# Mutating a minibinder against a DUF6616 family protein

The target is a DUF6616 family protein from Alphaproteobacteria.

Target sequence: MSLAFIELYNPKPSWSALSRSAQEEFMKAVTGHVEGAVAAGVEILAFGTNEASTSRRSPYEYFCVYRLPHADLAREFENLIQASGWYDYFEQTNLCGKSVGVAEHFHSHISR

Starting binder: SREQQLYMALRYLKVALRYADRVEDDVEEAERNGDSDDDIEEAREEYEEAQEHVAALAEIVLELAQ

The predicted pose of the binder on its target:
Amino acid sequence: MSLAFIELYNPKPSWSALSRSAQEEFMKAVTGHVEGAVAAGVEILAFGTNEASTSRRSPYEYFCVYRLPHADLAREFENLIQASGWYDYFEQTNLCGKSVGVAEHFHSHISR
Amino acid sequence: SREQQLYMALRYLKVALRYADRVEDDVEEAERNGDSDDDIEEAREEYEEAQEHVAALAEIVLELAQ
């Protein structure tokens, strides 16, 4: 069973208050964390910036989409994101859930 | 820092090892219960993938520990 994990986030004022070199050092550590997560089985599906012209646009500027191989890794991934200090600098909401196929997904919306 | 990177890699390795143990138990149970050949093969593929993740993390840990 694999899971999808989606991060939607905006930088906080605390991020802008950091010096350029502090920002660079923090992102180097984040990159190292992501590399370890990939070695553990996290698959990066997409990182990107939310298009300004998108219909029904989410209020968040950035997104990361991952596939995770199992729930234990998802818990640890969440724990290590928090331990990294990410949330001191980024306002974020997450989605996480079982990845299903097209037919199963839409069938689940049918009440009867 | 290298120390924080090692800490994170060790945390991921612990999770990977625990999961590999669980999937190994699942393979043994599926074989014992006489599950279908397709179900047994699927479980074995999951175990092999779990072992690959353990190996990759062990390499990272060894590199960071130098």

Every structure and change in binding described here is a computed prediction, not a measurement.

## The binder's first helix

What do valine in place of the binder's Gln4 and phenylalanine in place of its Tyr12 do to the interaction?

Result: They are predicted to loosen it greatly, so the starting design stays. Tyr12 lies against target Gly36, Ala37, Ala40, Leu73, Glu76, Phe77 and Leu80 and hydrogen-bonds to target His33, while Gln4 only grazes the surface. Phenylalanine lacks the hydroxyl for that bond, a plausible cause, but the mutant cannot be placed reliably on the target.

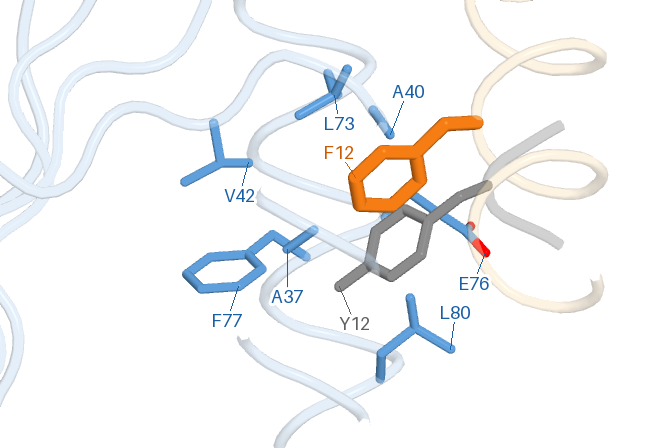
Phenylalanine (orange, new) in place of Tyr12 (gray, old), with target residues in blue, including Ala37, Leu73 and Phe77. These views use one predicted model apiece and draw its polar contacts as dashes; only those that persist from model to model count as bonds in the text.

Do phenylalanine in place of binder Met8 and glutamine in place of Tyr19 do anything to binding at all?

Result: Yes, they strengthen predicted binding, and this becomes the best design so far. Phe8 keeps methionine's contacts with target His33, Leu80 and Ser84 and adds Ala83, perhaps because a ring covers this patch more fully. Gln19 still meets target His70. Binder Arg18 also gains a salt bridge to target Asp72, and binder His53 a hydrogen bond to the backbone of target Ala39. Neither mutation can be credited alone.

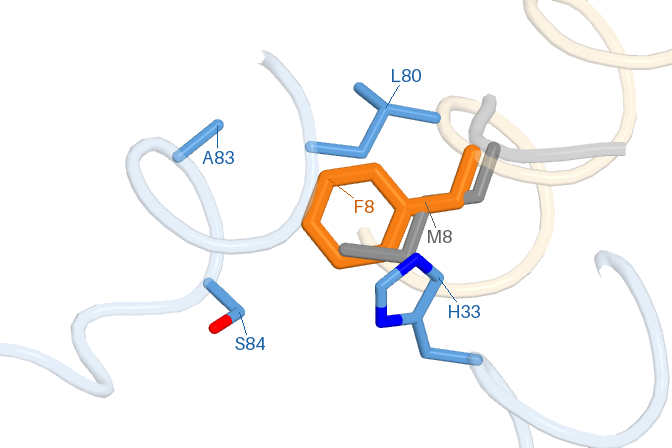
Phenylalanine in place of Met8, beside target His33, Leu80, Ala83 and Ser84.

I only have budget for mutants that improve binding. Does a binder with phenylalanine in place of Tyr12 and tryptophan in place of Gln19 qualify?

Result: It doesn't; predicted binding goes down. Trp19 stays on target His70, but Phe12 loses the hydrogen bond to target His33 and the packing against both His33 and Phe77. Binder Gln4 and Gln5 gain contacts while Phe8 and Arg11 shed some, suggesting that the hydroxyl helps seat the helix.

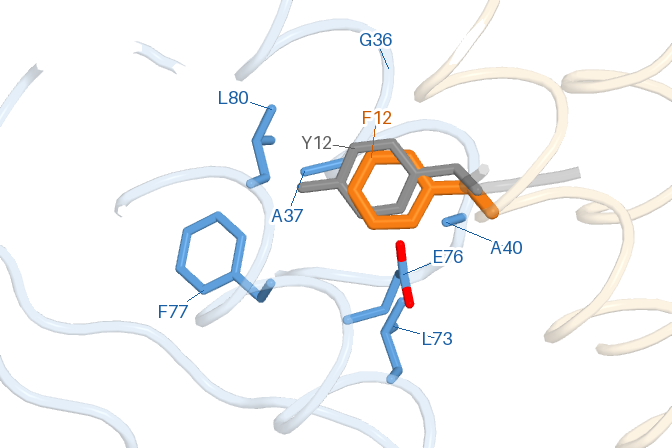
Phenylalanine in place of Tyr12, among target Gly36, Ala37, Leu73, Phe77 and Leu80.

Is the mutant with leucine in place of Gln4 and tryptophan in place of Gln19 a stronger binder?

Result: No, it is expected to bind about as well, and it is not kept. Leu4 only brushes target Ala29, and Trp19 rests on target His70 as glutamine does. Binder Arg18 loses its salt bridge to target Asp72.

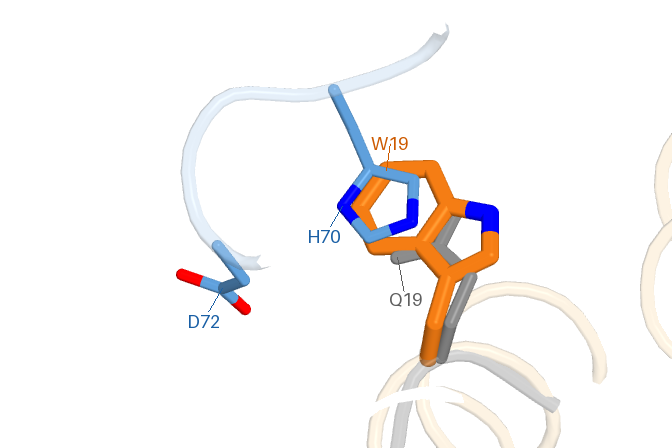
Tryptophan in place of Gln19, near target His70 and Asp72.

## The target's acidic patch and alanine edge

What happens to the interaction when the binder has methionine in place of Arg11, lysine in place of Val15, threonine in place of Gln19 and leucine in place of Ile60?

Result: It loosens sharply in the prediction, with no dependable bound structure. Methionine cannot make Arg11's salt bridge to target Glu76, and lysine may be too long for the spot where Val15 meets target Asp72, Leu73 and Glu76. The four effects cannot be separated.

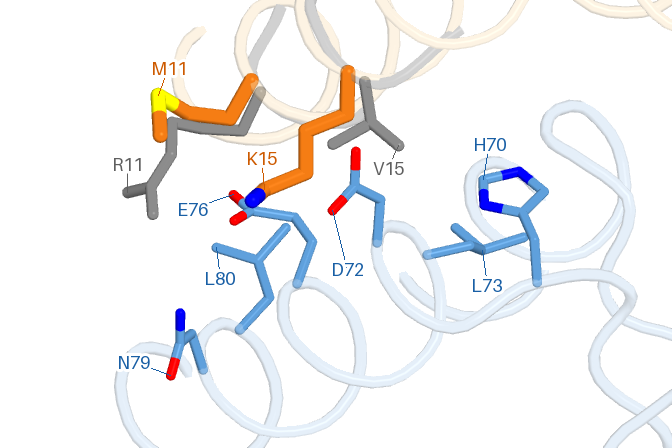
Lysine in place of Val15 and methionine in place of Arg11, overlaid on the earlier pose near target Asp72, Leu73 and Glu76.

Does binding change at all with tryptophan in place of binder Gln19, threonine in place of Val23, asparagine in place of His53 and lysine in place of Ala56?

Result: Yes, it is predicted to strengthen, and all four mutations are carried forward. On the second helix, His53 hydrogen-bonds to the backbone of target Ala39 and lies against Ala40 and Gly41. Asn53 instead bonds to the backbone of target Ala40 and lies against Ala39 and Ala40, so a short amide may suit this edge. Trp19 keeps the contact with target His70, Lys56 only skims target Ala39, and Thr23 has no lasting contact. The source of the gain is uncertain.

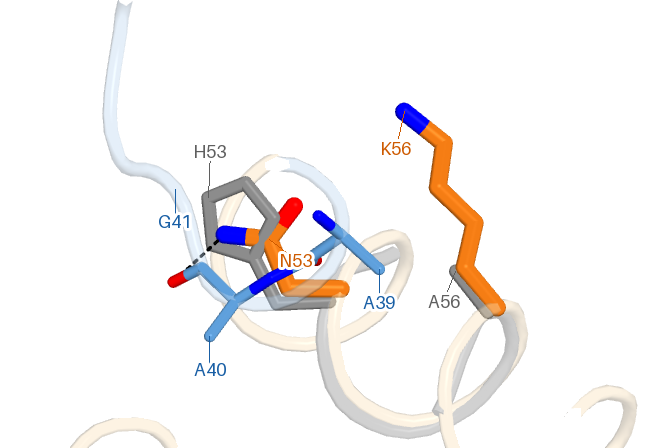
Asparagine in place of His53 and lysine in place of Ala56, beside target Ala39, Ala40 and Gly41.

## The surface around target His33 and Leu80

On a budget for improvements only, does a binder qualify with arginine in place of Gln5, tyrosine in place of Phe8, lysine in place of Arg11 and alanine in place of Tyr12?

Result: It doesn't; computed binding falls steeply, and no trustworthy complex emerges. Alanine removes the ring that spans the two target helices, along with its bond to target His33. That is a likely cause, though the other mutations may contribute.

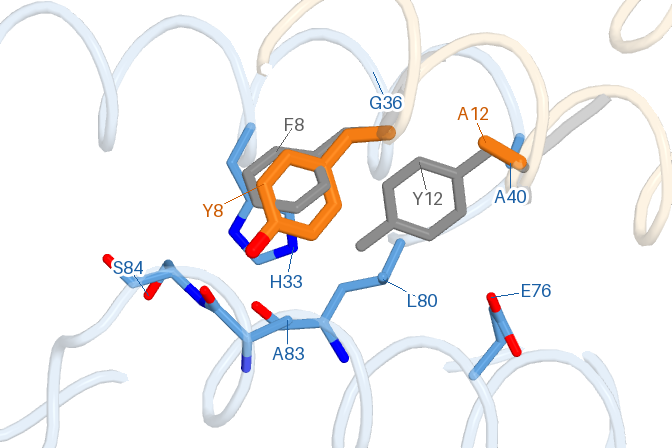
Alanine in place of Tyr12 and tyrosine in place of Phe8, overlaid on the earlier pose near target His33, Gly36 and Leu80.

Is the binder stronger with methionine in place of Phe8, histidine in place of Trp19, proline in place of Asp37 and glutamate in place of Lys56?

Result: No, it is predicted to be weaker. Met8 touches the same target residues as Phe8, His19 stays on target His70, Glu56 settles against target Ala39, and Pro37 has no lasting contact. These contacts do not explain the loss.

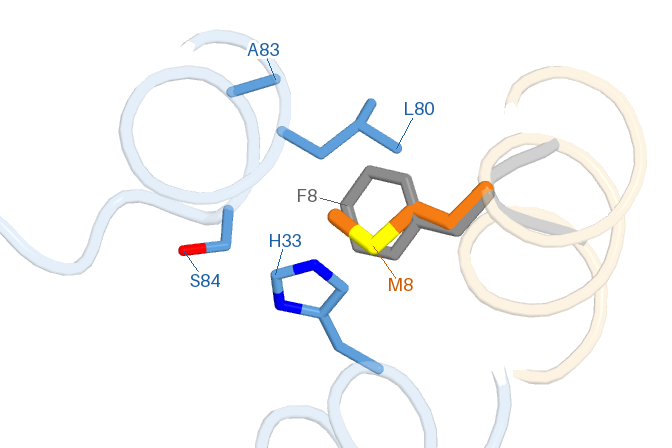
Methionine in place of Phe8, beside target His33, Leu80, Ala83 and Ser84.

What do tyrosine in place of binder Phe8, histidine in place of both Arg11 and Tyr12, and tyrosine in place of Leu57 do to the interaction?

Result: They greatly loosen the modelled interaction and leave the binder's placement uncertain. Short, mostly uncharged histidine probably reproduces neither Arg11's salt bridge nor Tyr12's reach. Tyrosine may also be too bulky where Leu57 meets target Gly36, Ala39 and Ala40.

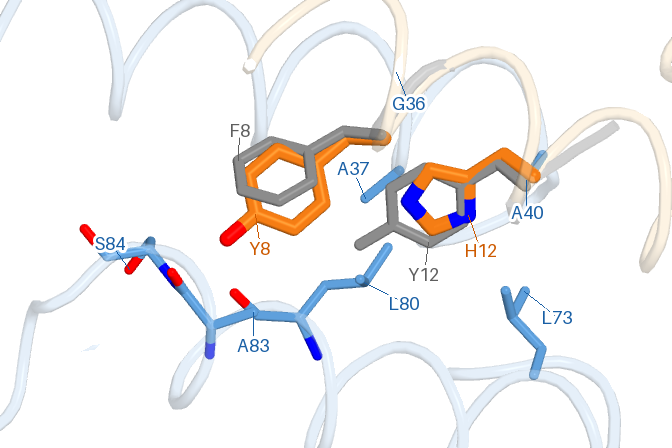
Histidine in place of Tyr12 and tyrosine in place of Phe8, overlaid on the earlier pose near target Ala37, Leu73 and Leu80.

Do glutamate in place of binder Gln4, tryptophan in place of Phe8, alanine in place of Val15 and glutamate in place of Lys56 affect binding at all?

Result: Yes, predicted binding is much weaker. Trp8 lies on target Asn79, Leu80 and Ala83, away from His33, which now hydrogen-bonds to binder Glu4 instead of Tyr12. Ala15 loses valine's contacts with target Leu73 and Glu76. A larger ring and a smaller side chain along one helix may together upset the fit.

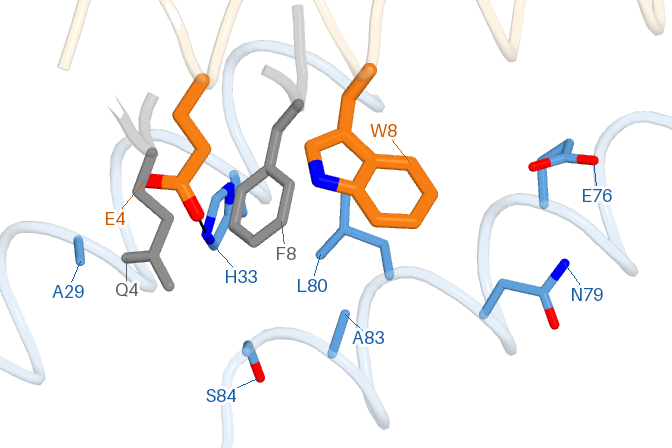
Tryptophan in place of Phe8 and glutamate in place of Gln4, near target His33, Asn79, Leu80 and Ala83.

If I pay only for better binders, does one qualify with asparagine in place of Gln4, tyrosine in place of Phe8, glutamine in place of Tyr12 and serine in place of Asn53?

Result: It doesn't; expected binding drops a long way, with no reliable bound arrangement. Glutamine can hydrogen-bond, but probably cannot cover target Leu73, Phe77 and Leu80 as Tyr12 does. Serine may also fall short of the target backbone that Asn53 reaches.

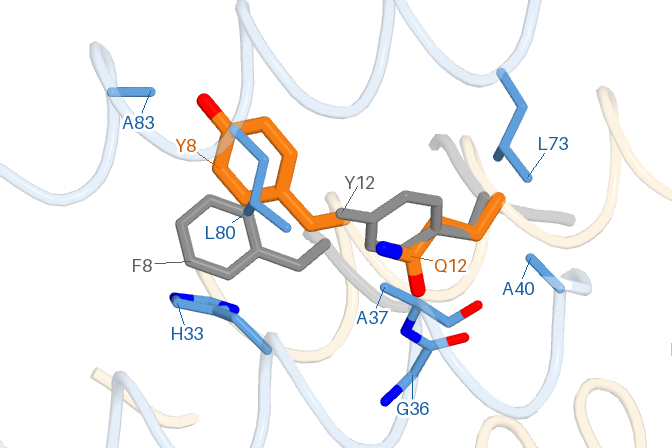
Glutamine in place of Tyr12 and tyrosine in place of Phe8, near target His33, Ala37, Leu73 and Leu80.

Is the mutant with leucine in place of Phe8 and alanine in place of Arg18 a stronger binder?

Result: No, it is modelled as far weaker. Leu8 keeps target His33 and Leu80 but loses Ser84, and Ala18 gives up a faint contact with target Asp72. Binder Tyr12 also comes off target Glu76 and Phe77, and binder Val15 off target Asp72, so either mutation may be shifting the helix.

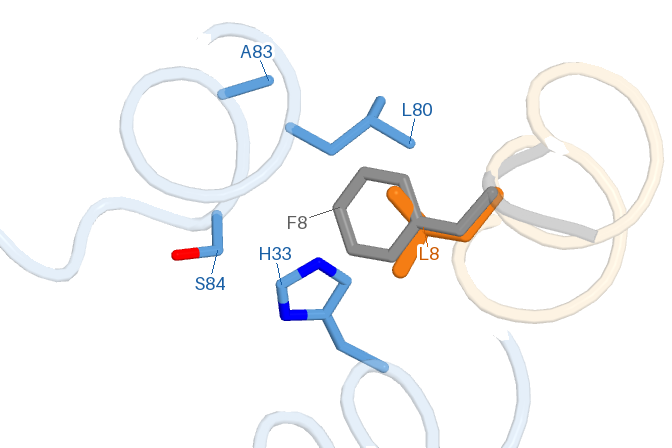
Leucine in place of Phe8, beside target His33, Leu80, Ala83 and Ser84.

## Along both binder helices

What do glutamate in place of binder Asp38 and arginine in place of Glu63 do to the interaction?

Result: Nothing notable; the predicted interaction holds, and neither is kept. Position 38 still has no lasting contact. Arg63 forms a new salt bridge with target Glu35, which binder Ile60 now also contacts. Such a bridge at the rim may add little because water competes for both charges.

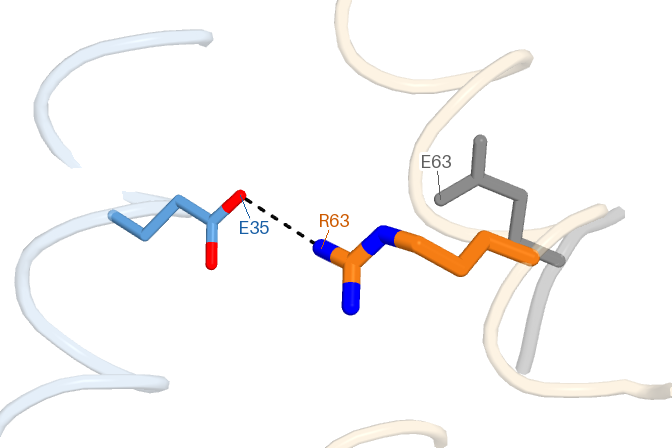
Arginine in place of Glu63, with target Glu35.

Does binding respond to phenylalanine in place of binder Tyr12 and glycine in place of Leu57?

Result: Yes, it is predicted to weaken greatly. Phe12 again loses target His33, as does binder Phe8, while binder Gln4 takes up a hydrogen bond to it. Gly57 gives up leucine's packing on target Gly36, Ala39 and Ala40, and glycine may also destabilize the second helix.

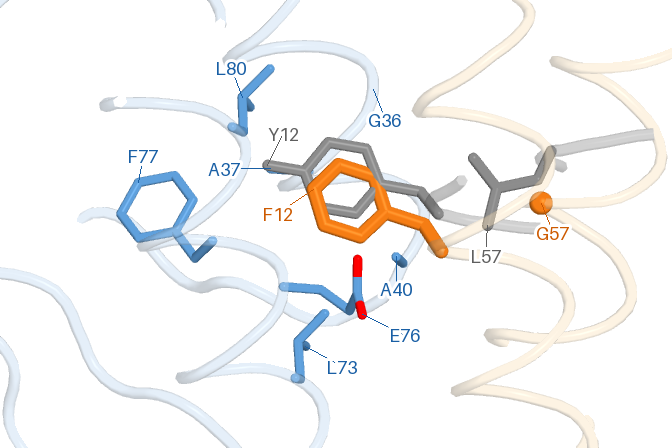
Phenylalanine in place of Tyr12 and glycine in place of Leu57, near target Gly36, Ala40, Leu73 and Leu80.

With funds only for gains in binding, should I order leucine in place of binder Val15 with glutamate in place of Trp19?

Result: No; computed binding goes down sharply. Leu15 keeps target Asp72, Leu73 and Glu76, and Glu19 keeps target His70, but binder Tyr12 loses target Phe77. So small a change in contacts explains little. Leucine may crowd the site, or the acidic patch may repel glutamate.

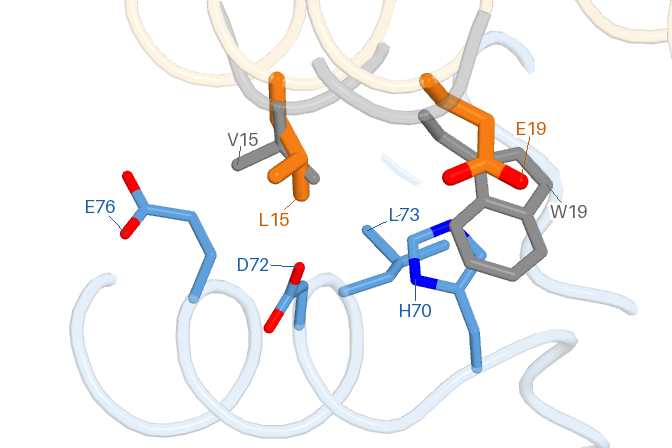
Leucine in place of Val15 and glutamate in place of Trp19, beside target His70, Asp72, Leu73 and Glu76.

Do tyrosine in place of Gln5, isoleucine in place of Phe8, asparagine in place of Trp19 and tyrosine in place of Leu57 make a stronger binder?

Result: No, the prediction is a much weaker one, with no convincing placement on the target. The rings that lie on target His33 and His70 are gone, and Tyr57 may crowd the target helix around Gly36 and Ala40. No single mutation can be blamed.

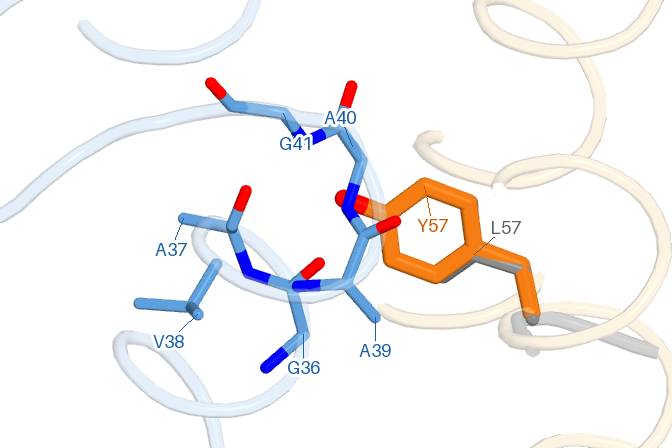
Tyrosine in place of Leu57, overlaid on the earlier pose beside target Gly36 through Gly41.

What becomes of the interaction with valine in place of binder Phe8 and serine in place of Tyr12?

Result: It is expected to loosen drastically, and the bound structure is uncertain. Both rings that meet target His33 and Leu80 give way to short side chains, probably leaving the middle of the interface unfilled.

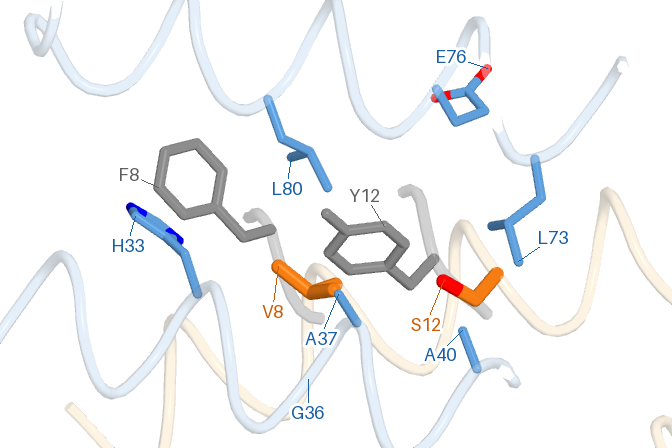
Serine in place of Tyr12 and valine in place of Phe8, overlaid on the earlier pose near target His33, Leu73 and Leu80.

Do tyrosine in place of binder Arg11 and histidine in place of Arg18 do anything to binding?

Result: Yes, they weaken predicted binding severely. Tyr11 still meets target Glu76 and Leu80, but a hydrogen bond replaces the salt bridge, and His18 loses the light touch on target Asp72. Binder Tyr12 slips from target Glu76 and Phe77, and binder Phe8 from target Ser84. Removing two positive charges beside an acidic patch is a plausible cause.

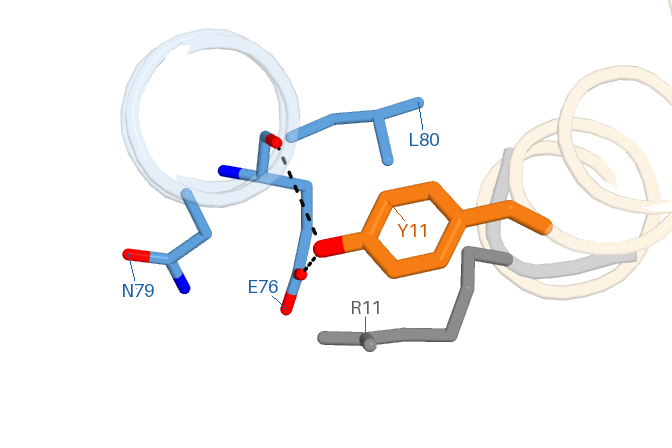
Tyrosine in place of Arg11, beside target Glu76, Asn79 and Leu80.

My budget covers only improved binding. Does the mutant with isoleucine in place of binder Gln4 and leucine in place of Ala58 qualify?

Result: It qualifies; predicted binding goes up, and both mutations are kept. Ile4 makes a nonpolar contact with target Ala29, which glutamine only grazes, and binder Phe8 gains target Gly32. Leucine at position 4 does not make that close contact, so shape may matter. Leu58 has no lasting target contact but could act within the binder, so the credit cannot be divided.

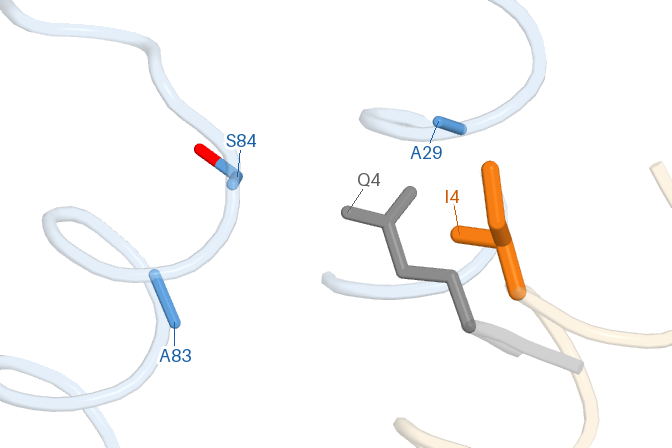
Isoleucine in place of Gln4, near target Ala29, Ala83 and Ser84.

## The whole interface

That mutant is the best design overall and is predicted to bind far better than the start. It carries Ile4, Phe8, Trp19, Thr23, Asn53, Lys56 and Leu58.

Final binder: SREIQLYFALRYLKVALRWADRTEDDVEEAERNGDSDDDIEEAREEYEEAQENVAKLLEIVLELAQ

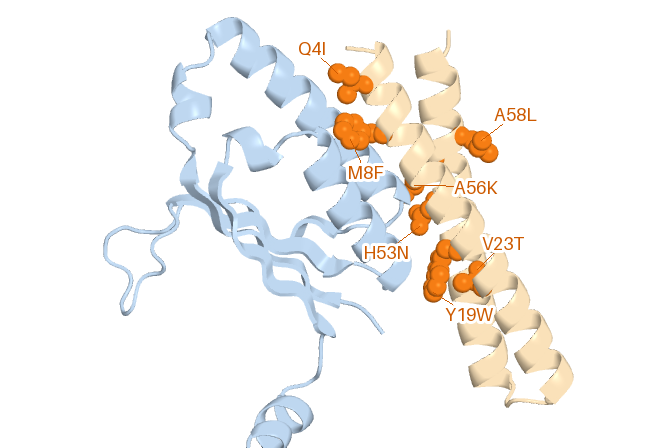
The final complex, with the target pale blue, the binder pale orange and side chains that differ from the start as orange spheres.

What does this target want from a binder?

The predictions favor tyrosine at binder position 12, with its ring between two target helices and its hydroxyl bonded to target His33. Beside it they favor phenylalanine at 8 against target His33 and Leu80, and compact valine at 15 against target Leu73. Binder Arg11 and Arg22 pair with target Glu76 and Asp72, and Arg18 seems worth keeping nearby. On the second helix, leucine at 57 covers small target residues while asparagine at 53 bonds to the target backbone. Isoleucine at 4 and tryptophan at 19 fit the edges, though neither is tested alone and glutamine appears comparable at 19.

The predictions disfavor every mutant that replaces Tyr12, even with phenylalanine, and every one that replaces Phe8, Arg11, Val15, Arg18 or Leu57. Because these mutations always come with others, the evidence is firmest at the repeatedly tested positions 8 and 12.